# Side-chain changes in a nanobody against a Verrucomicrobiota globin

The target is a globin from Verrucomicrobiota: MTFGEPALRCRVDLQTTTDSLFERLGGRPQLMRLLRHFYADVRQHQEIGPIFAAQISDWPAHLEKIGNFWSNVTGGPMRYDGPMPQRHFPLGLEPRHFEAWLDLWRRNCRIYLAPGEADEMIAAAEAIGERLRWLIGRNQAAGA

The starting binder is a nanobody, numbered sequentially along its chain: EVQLVESGGGLVQAGGSLRLSCVASGINIEHHLLAWYRQPPGNERDWVATIINGFTFYADSVKGRFTVSRDNAKNTLYLQMNSLEPEDTATYYCWDVRSKIWGQGTLVTVSS

Predicted starting complex, target first:
């Protein structure tokens, strides 16, 4: 009876309204689960998979960096190396590649996250994606 | 009940500035993804800006002119709009992704 979770109901209720998105996702383990599934789909994608494969040789290390970024964005533990947007132009992504990436993200969020948290993660990625498209457009306009 | 109430809209000449406010009740905005959208007359709503845990993102059309911020103590989201252009004329809405609640909107008219 008392061997187990005697106070679960009260503690969970008190924290739900103040929890960060990171905490509501289930913390680092669930964030990394989402990312592993998502990037498995990315790596198998006919068009964007080869683009990522050409630039990434150490997938575990890469996933840790992506996890650090999303942890910072969602209110989890912050890392000292900062979450500033990296130059994503060297990946060689075109607008249609961003749309494929976002479609895979939406699918994985809806499969692995609760509906509310999925919506928030999708909206975050869409906002970040608009930033990336803007940066790519400015670089292309320079003709360099 | 979740409510978002926008204010600060009005008539302003091109080149001018306005600050919009979105006061939230029923949620703690600190842990919510909040965004500004706008709906020009006769058009669909367009995304303007988003704030996510201190990171800010902007549509191309407003980058460098608009600044989104929040005051957690007042439970309020702000949009500072500078160097306004007639194309910025729209009803501006506050949106909370988690609750799926829109505010009522505040009208901004930029005259040439």
């Amino acid at each position: 009876m008392t061997f187990g979770e005697p106070a679960l109901r009260c503690r969970v209720d008190l924290q739900t309204t103040t929890d960060s998105l990171f905490e509501r996702l289930g913390g680092r383990p669930q964030l990394m689960r989402l990312l592993r599934h998502f990037y498995a789909d990315v790596r198998q994608h006919q068009e964007i998979g080869p683009i990522f494969a050409a630039q990434i040789s150490d997938w575990p290390a890469h996933l840790e960096k992506i996890g650090n970024f999303w942890s910072n964005v969602t209110g989890g533990p912050m890392r000292y190396d900062g979450p500033m947007p990296q130059r994503h132009f060297p990946l060689g992504l075109e607008p249609r590649h961003f749309e494929a990436w976002l479609d895979l993200w939406r699918r994985n969020c809806r499969i692995y996250l609760a509906p509310g948290e999925a919506d928030e993660m999708i909206a975050a990625a869409e906002a970040i994606g608009e930033r990336l498209r803007w940066l790519i457009g400015r670089n292309q306009a320079a003709g360099a | 009940e979740v409510q978002l109430v926008e204010s600060g809209g009005g008539l302003v000449q091109a080149g001018g500035s306005l600050r919009l406010s979105c006061v939230a009740s029923g949620i703690n905005i600190e842990h919510h993804l909040l965004a500004w959208y706008r709906q020009p007359p006769g058009n669909e709503r367009d995304w303007v800006a988003t704030i996510i845990n201190g990171f800010t993102f902007y549509a191309d059309s407003v980058k460098g002119r608009f600044t989104v911020s929040r005051d957690n103590a007042k439970n309020t989201l702000y949009l500072q709009m500078n160097s306004l252009e007639p194309e910025d004329t729209a009803t501006y809405y506050c949106w909370d992704v988690r609750s799926k609640i829109w505010g009522q909107g505040t009208l901004v008219t930029v005259s040439s």

Every structure and outcome here is computed, with a score for the predicted interface standing in for any laboratory measurement.

## H31G

The binder's His31, in CDR1, rests against the target's Asp19, and its backbone hydrogen-bonds to the target's Arg24. What happens when glycine takes the side chain away?

The mutant is about level by the score, so the starting design remains the current lead. Gly31 has no lasting contact with the target, and the nanobody shifts. Its Asn53 moves a hydrogen bond from the backbone of target Asn72 to that of Val73, and its Arg98 gains a salt bridge with target Glu120, while some packing on target Ala124 and Arg24 is lost. These gains and losses may cancel.

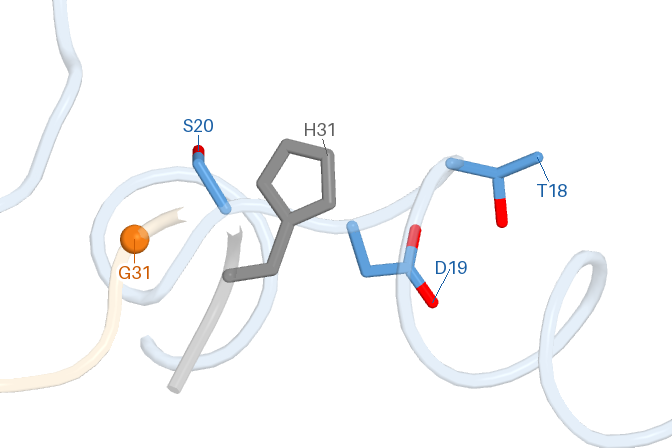
H31G is shown near target Thr18, Asp19 and Ser20, with the old side chain in gray, the new residue in orange and the target's residues in blue. In every panel, a dashed line is a polar contact in that particular model; the description keeps to bonds found in a majority of the models.

## F57L

In CDR2, the binder's Phe57 lies against Ala127 and Ile128 on a target helix. Can leucine, also hydrophobic but smaller, do the same job?

By the score, leucine is inferior, and Phe57 stays. The mutant cannot be placed reliably on the target, so its contacts are unknown. The broad aromatic ring probably covers this nonpolar patch in a way leucine cannot.

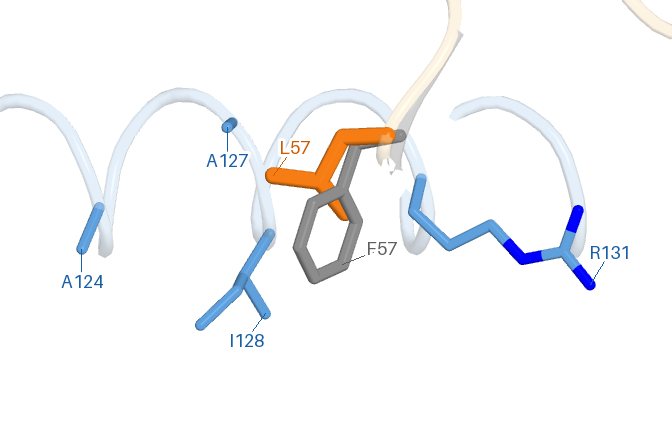
F57L is laid onto the earlier design's pose, beside target Ala124, Ala127, Ile128 and Arg131.

## H31Y

Return to the binder's His31, with its packing on target Asp19 and its backbone bond to target Arg24. How does the larger ring of tyrosine fare here?

This mutant is inferior by the score and is set aside. No dependable binding arrangement emerges. Since glycine is tolerated, the likelier trouble is tyrosine's extra bulk beside the target loop.

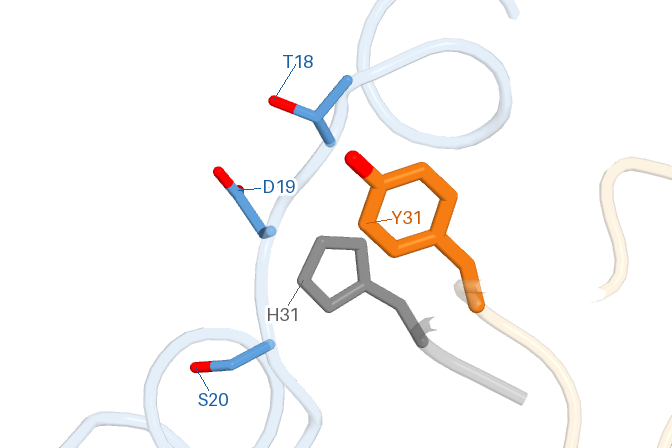
H31Y is shown with target Thr18, Asp19 and Ser20.

## F55W

The binder's Phe55, in CDR2, touches only the target's Val73. What does enlarging it to tryptophan do?

The change is superior by the score, and this mutant becomes the current lead. Trp55 keeps the contact with Val73 and also reaches target Phe69, Asn72, Tyr80 and Met84. Elsewhere, binder His31, Phe57 and Arg98 pick up packing on target Ser20, Met84 and Gly116, respectively. The double ring seems to fill out a largely hydrophobic surface that phenylalanine only partly covers.

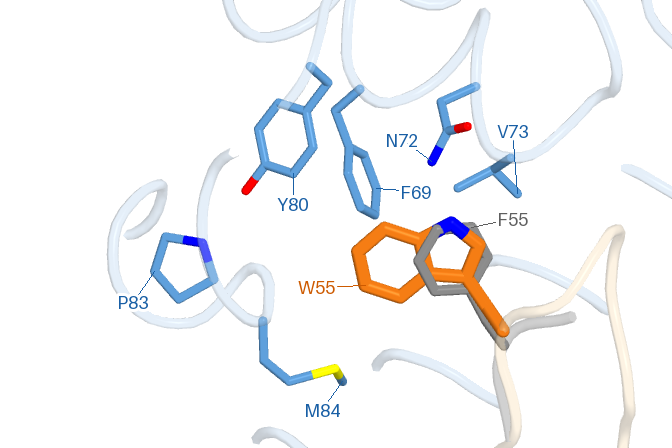
F55W is shown among target Phe69, Asn72, Val73, Tyr80, Pro83 and Met84.

## N53S

Nearby in CDR2, the binder's Asn53 hydrogen-bonds to the backbone of target Asn72 and leans on target Gly75. Serine is polar too, but shorter. Will it serve?

The score rates it far inferior, and the current lead keeps asparagine. The prediction gives no trustworthy placement for the mutant. One possibility is that, as this design sits, serine cannot reach the target backbone.

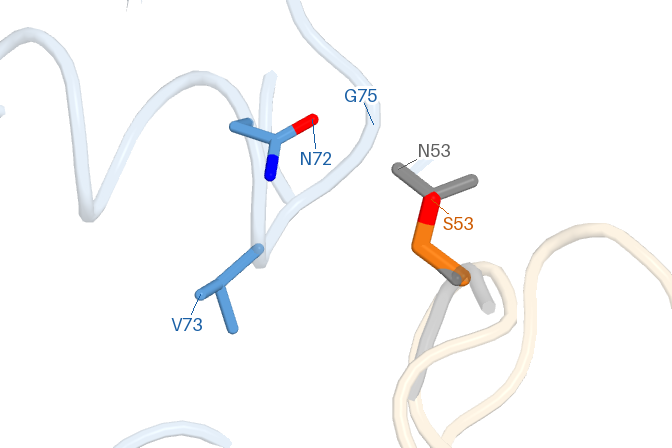
N53S is laid onto the earlier design's pose, next to target Asn72, Val73 and Gly75.

## G26S

The binder's Gly26, in CDR1, only grazes the target's Thr17. Does giving it a small polar side chain matter?

The score hardly moves, and the change is not kept. Ser26 makes no consistent contact, although the binder's framework Asp60 gains a hydrogen bond to target Trp134. Position 26 is probably too peripheral for a serine to count.

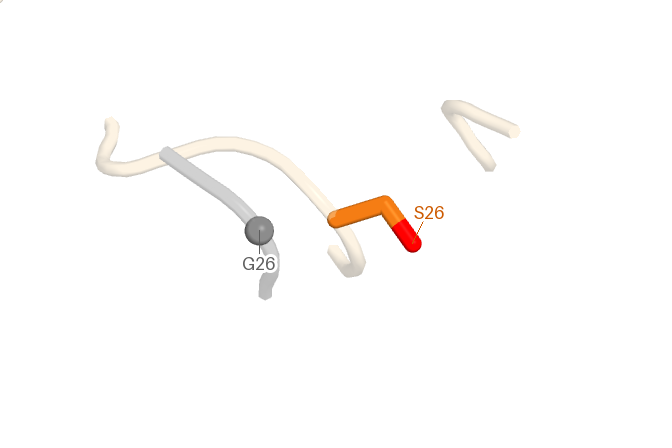
G26S is shown with no target residue close enough to be drawn.

## H32R

Also in CDR1, the binder's His32 just brushes target Thr17 and Glu120. What would you expect from a long, positively charged arginine?

It proves far superior by the score, so the current lead now carries F55W and H32R. Arg32 hydrogen-bonds to the backbone of target Thr16, which suggests that its reach helps. Yet it also sits near the like charge of target Arg24, and binder Ile52 and Phe57 lose their packing on target Ala124 and Met84, respectively. The contacts do not fully explain so large a gain.

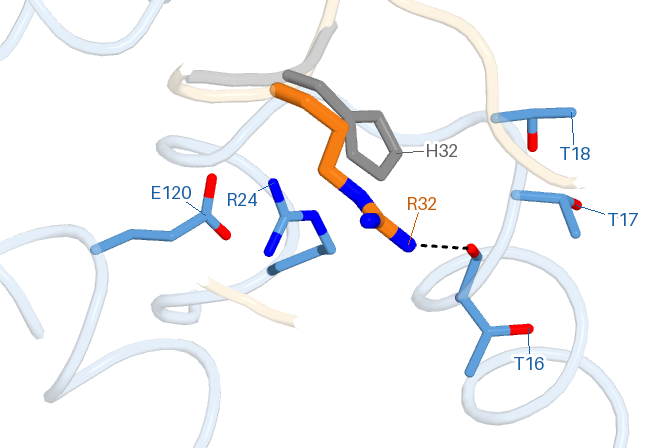
H32R is shown with target Thr16, Thr17, Thr18, Arg24 and Glu120.

## L33Q

Next along CDR1, the binder's Leu33 nestles against target Glu120, Ala123 and Ala124, with its backbone hydrogen-bonded to Glu120. How does glutamine, similar in size but polar, compare?

Glutamine is far inferior by the score, and leucine stays. The modelled complex is too uncertain to show contacts. A likely reason is that an amide pressed against alanine methyl groups gives up water without finding new hydrogen-bond partners.

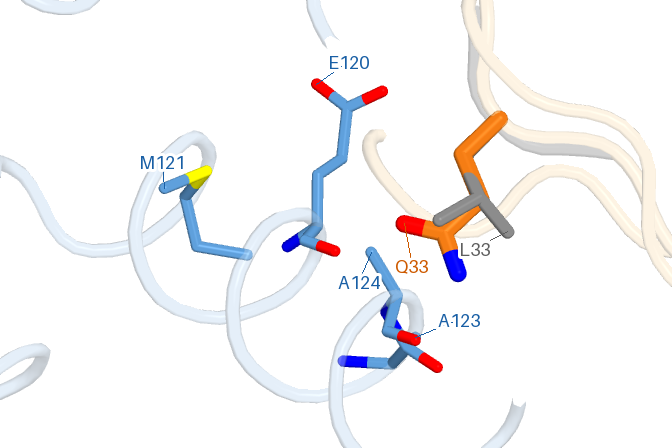
L33Q is laid onto the earlier design's pose, against target Glu120, Met121, Ala123 and Ala124.

## H31G with F55W and H32R

The binder's His31 now touches target Thr18, Asp19 and Ser20, hydrogen-bonds to the Thr18 backbone, and bonds through its own backbone to target Arg24. What does glycine do in this setting?

The two designs are about even by the score, and the current lead stands. Gly31 keeps the bond to Arg24, which needs no side chain. Binder Asn28 gains a backbone hydrogen bond with target Gln15, and binder Arg98 meets target Leu14. Binder Arg32 is no longer close to target Arg24, though binder Ile52 leaves target Val73. These adjustments may offset the missing ring.

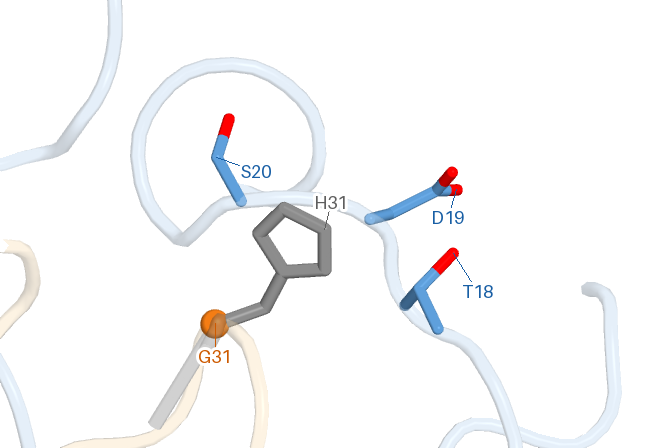
H31G is shown beside target Thr18, Asp19 and Ser20.

## V97A

In CDR3, the binder's Val97 contacts target Asp119, Glu120 and Ala123. What follows from trimming it to alanine?

By the score the mutant is superior, and V97A joins the current lead. Ala97 touches only Glu120, but binder Trp95 now meets target Ala123, and binder Lys100 settles against target Asp119. Binder His31 loses its contacts with target Thr18. The smaller side chain plausibly lets its CDR3 neighbours fit more closely against the helix.

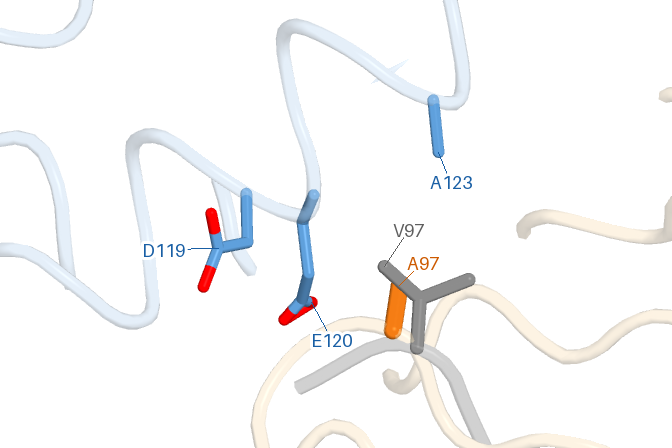
V97A is shown with target Asp119, Glu120 and Ala123.

## H31G with F55W, H32R and V97A

Here the binder's His31 rests on target Asp19 and Ser20 and retains its backbone bond to target Arg24. With CDR3 altered, how does glycine compare?

It is neither superior nor inferior by the score, so histidine remains. The backbone bond survives, binder Asn28 and Glu30 gain contacts with target Thr16 and Thr18, respectively, and binder Arg32 no longer lies close to Arg24. The histidine ring appears dispensable, perhaps because neighbouring residues make up for it.

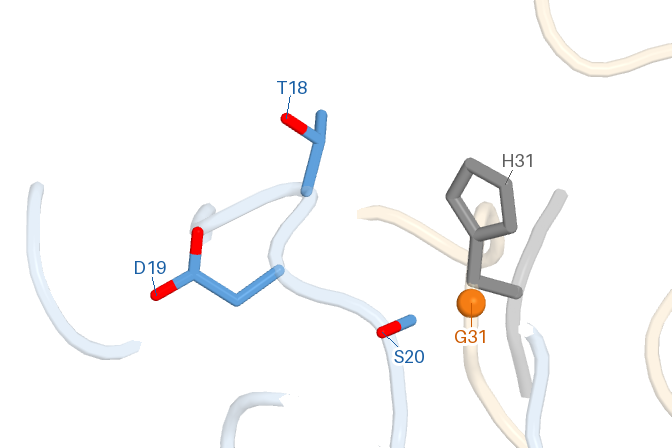
Target Thr18, Asp19 and Ser20 are drawn around H31G.

## L33I

The binder's Leu33 still sits against target Glu120, Ala123 and Ala124. Isoleucine has the same atoms, branched closer to the backbone. Does the difference register?

The mutant comes out far inferior by the score and is dropped. Ile33 keeps Glu120 and Ala124 but loses Ala123. Binder Ile52 gains packing on target Ala124, and binder Arg98 a salt bridge with target Glu120, without making up the loss. The contacts alone hardly explain its size, but this spot seems to require leucine's shape as well as its hydrophobicity.

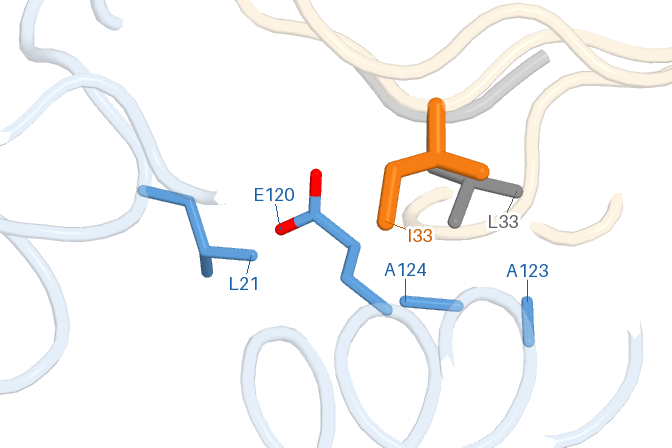
L33I is shown with target Leu21, Glu120, Ala123 and Ala124.

## R98Y

The binder's Arg98, in CDR3, forms a salt bridge with target Glu117 and lies along target Gly116 and Glu120, but it is also near the target's positive Arg24. What happens with an uncharged tyrosine?

Tyrosine is far inferior by the score, leaving the current lead unchanged. The prediction settles on no clear way of binding. Losing the salt bridge probably costs more than relief from repulsion returns, and the rigid ring may also fit poorly.

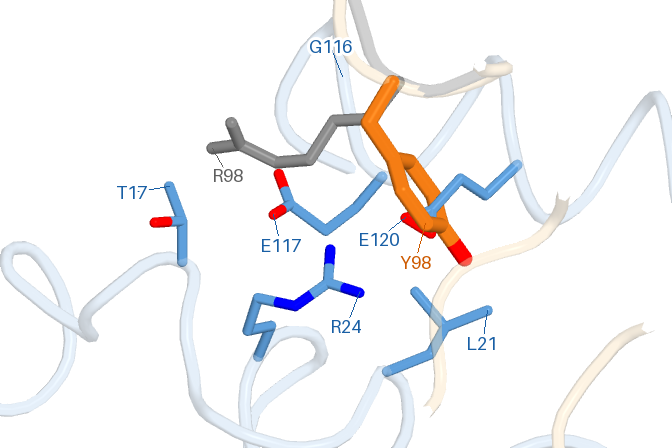
R98Y is laid onto the earlier design's pose, near target Arg24, Gly116, Glu117 and Glu120.

## L33Q with F55W, H32R and V97A

The binder's Leu33 covers target Glu120, Ala123 and Ala124, sharing Glu120 with the binder's trimmed Ala97. How does glutamine fare in this company?

Once again the score marks it far inferior, with no reliable placement, and leucine is retained. The apparent mismatch between a polar amide and the alanine patch holds with either valine or alanine at binder position 97.

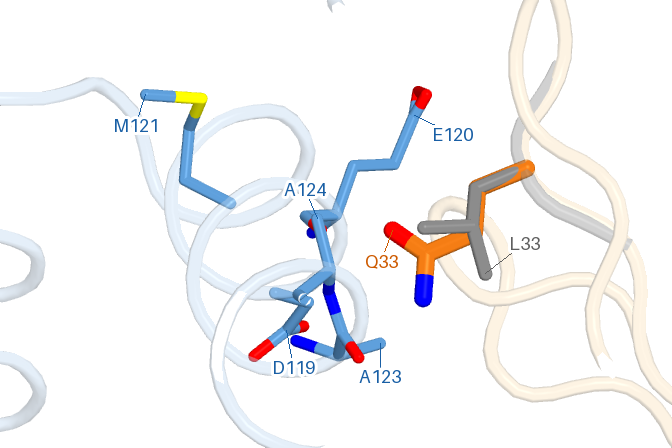
L33Q is laid onto the earlier design's pose, with target Asp119, Glu120, Met121, Ala123 and Ala124.

## R98L

Consider again the binder's Arg98, paired with target Glu117, resting on target Gly116 and Glu120, and close to target Arg24. Can leucine, compact and nonpolar, take its place?

This mutant is far inferior by the score, and arginine stays. Its position on the target is uncertain. With both an aromatic and an aliphatic replacement faring badly, the likely common cause is the loss of a long, positive side chain beside the target's glutamates.

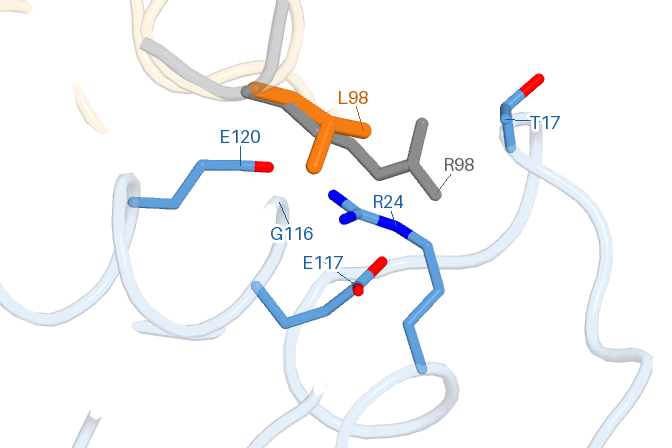
R98L is laid onto the earlier design's pose, near target Arg24, Gly116, Glu117 and Glu120.

## N53S with F55W, H32R and V97A

In the current lead, the binder's Asn53 hydrogen-bonds to the backbone of target Val73. What does shortening it to serine do now?

The mutant roughly ties by the score and is not carried forward. Ser53 hydrogen-bonds to the backbones of target Val73 and Gly75. The same change is far inferior before H32R and V97A are in place, so CDR2 may now sit where a shorter side chain can reach. Neither of those changes can be credited alone.

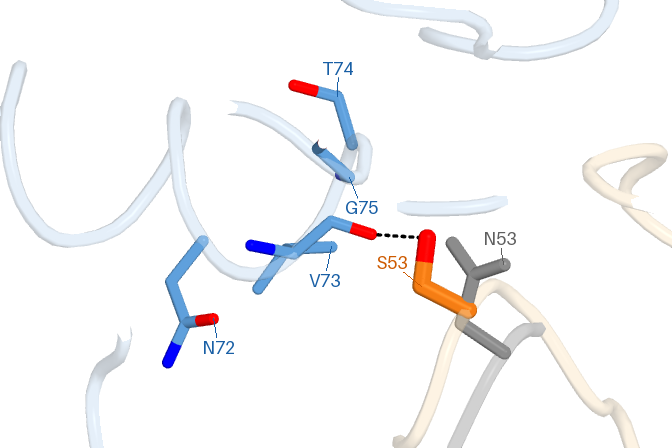
N53S is shown with target Asn72, Val73, Thr74 and Gly75.

## H32R, F55W and V97A together

The best design overall carries these three changes. It is far superior to the start by the score, and its interface is predicted with confidence.

Its sequence is: EVQLVESGGGLVQAGGSLRLSCVASGINIEHRLLAWYRQPPGNERDWVATIINGWTFYADSVKGRFTVSRDNAKNTLYLQMNSLEPEDTATYYCWDARSKIWGQGTLVTVSS

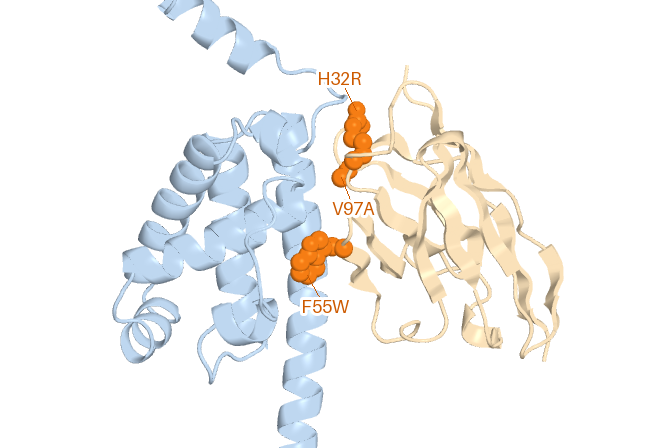
The whole final complex is shown with the target in pale blue, the binder in pale orange, and the side chains from H32R, F55W and V97A as orange spheres.

So what does this globin want from a binder? Along the target helix that includes Ala123, Ala124, Ala127 and Ile128, the predictions favor closely fitted hydrophobic side chains: leucine at binder position 33 and phenylalanine at 57. At the acidic end of that helix, they favor the binder's Arg98 against target Glu117, with a small alanine next door at binder position 97. Binder Lys100 pairs with target Asp119, and binder Trp47, Thr50 and Asp60 contact the helix farther along, though no mutant tests them.

Away from that helix, the predictions favor tryptophan at binder position 55, against target Phe69, Val73 and Tyr80. They also favor arginine at binder position 32, although its bond to target Thr16 is not seen in the final complex. At binder position 53, a polar side chain that reaches the target backbone seems to suit, and asparagine is the safer choice across the settings tried.

On the binder, the predictions argue against glutamine or isoleucine at 33, leucine at 57, tyrosine or leucine in place of the charge at 98, and tyrosine at 31. Glycine at 31 and serine at 26 make little predicted difference.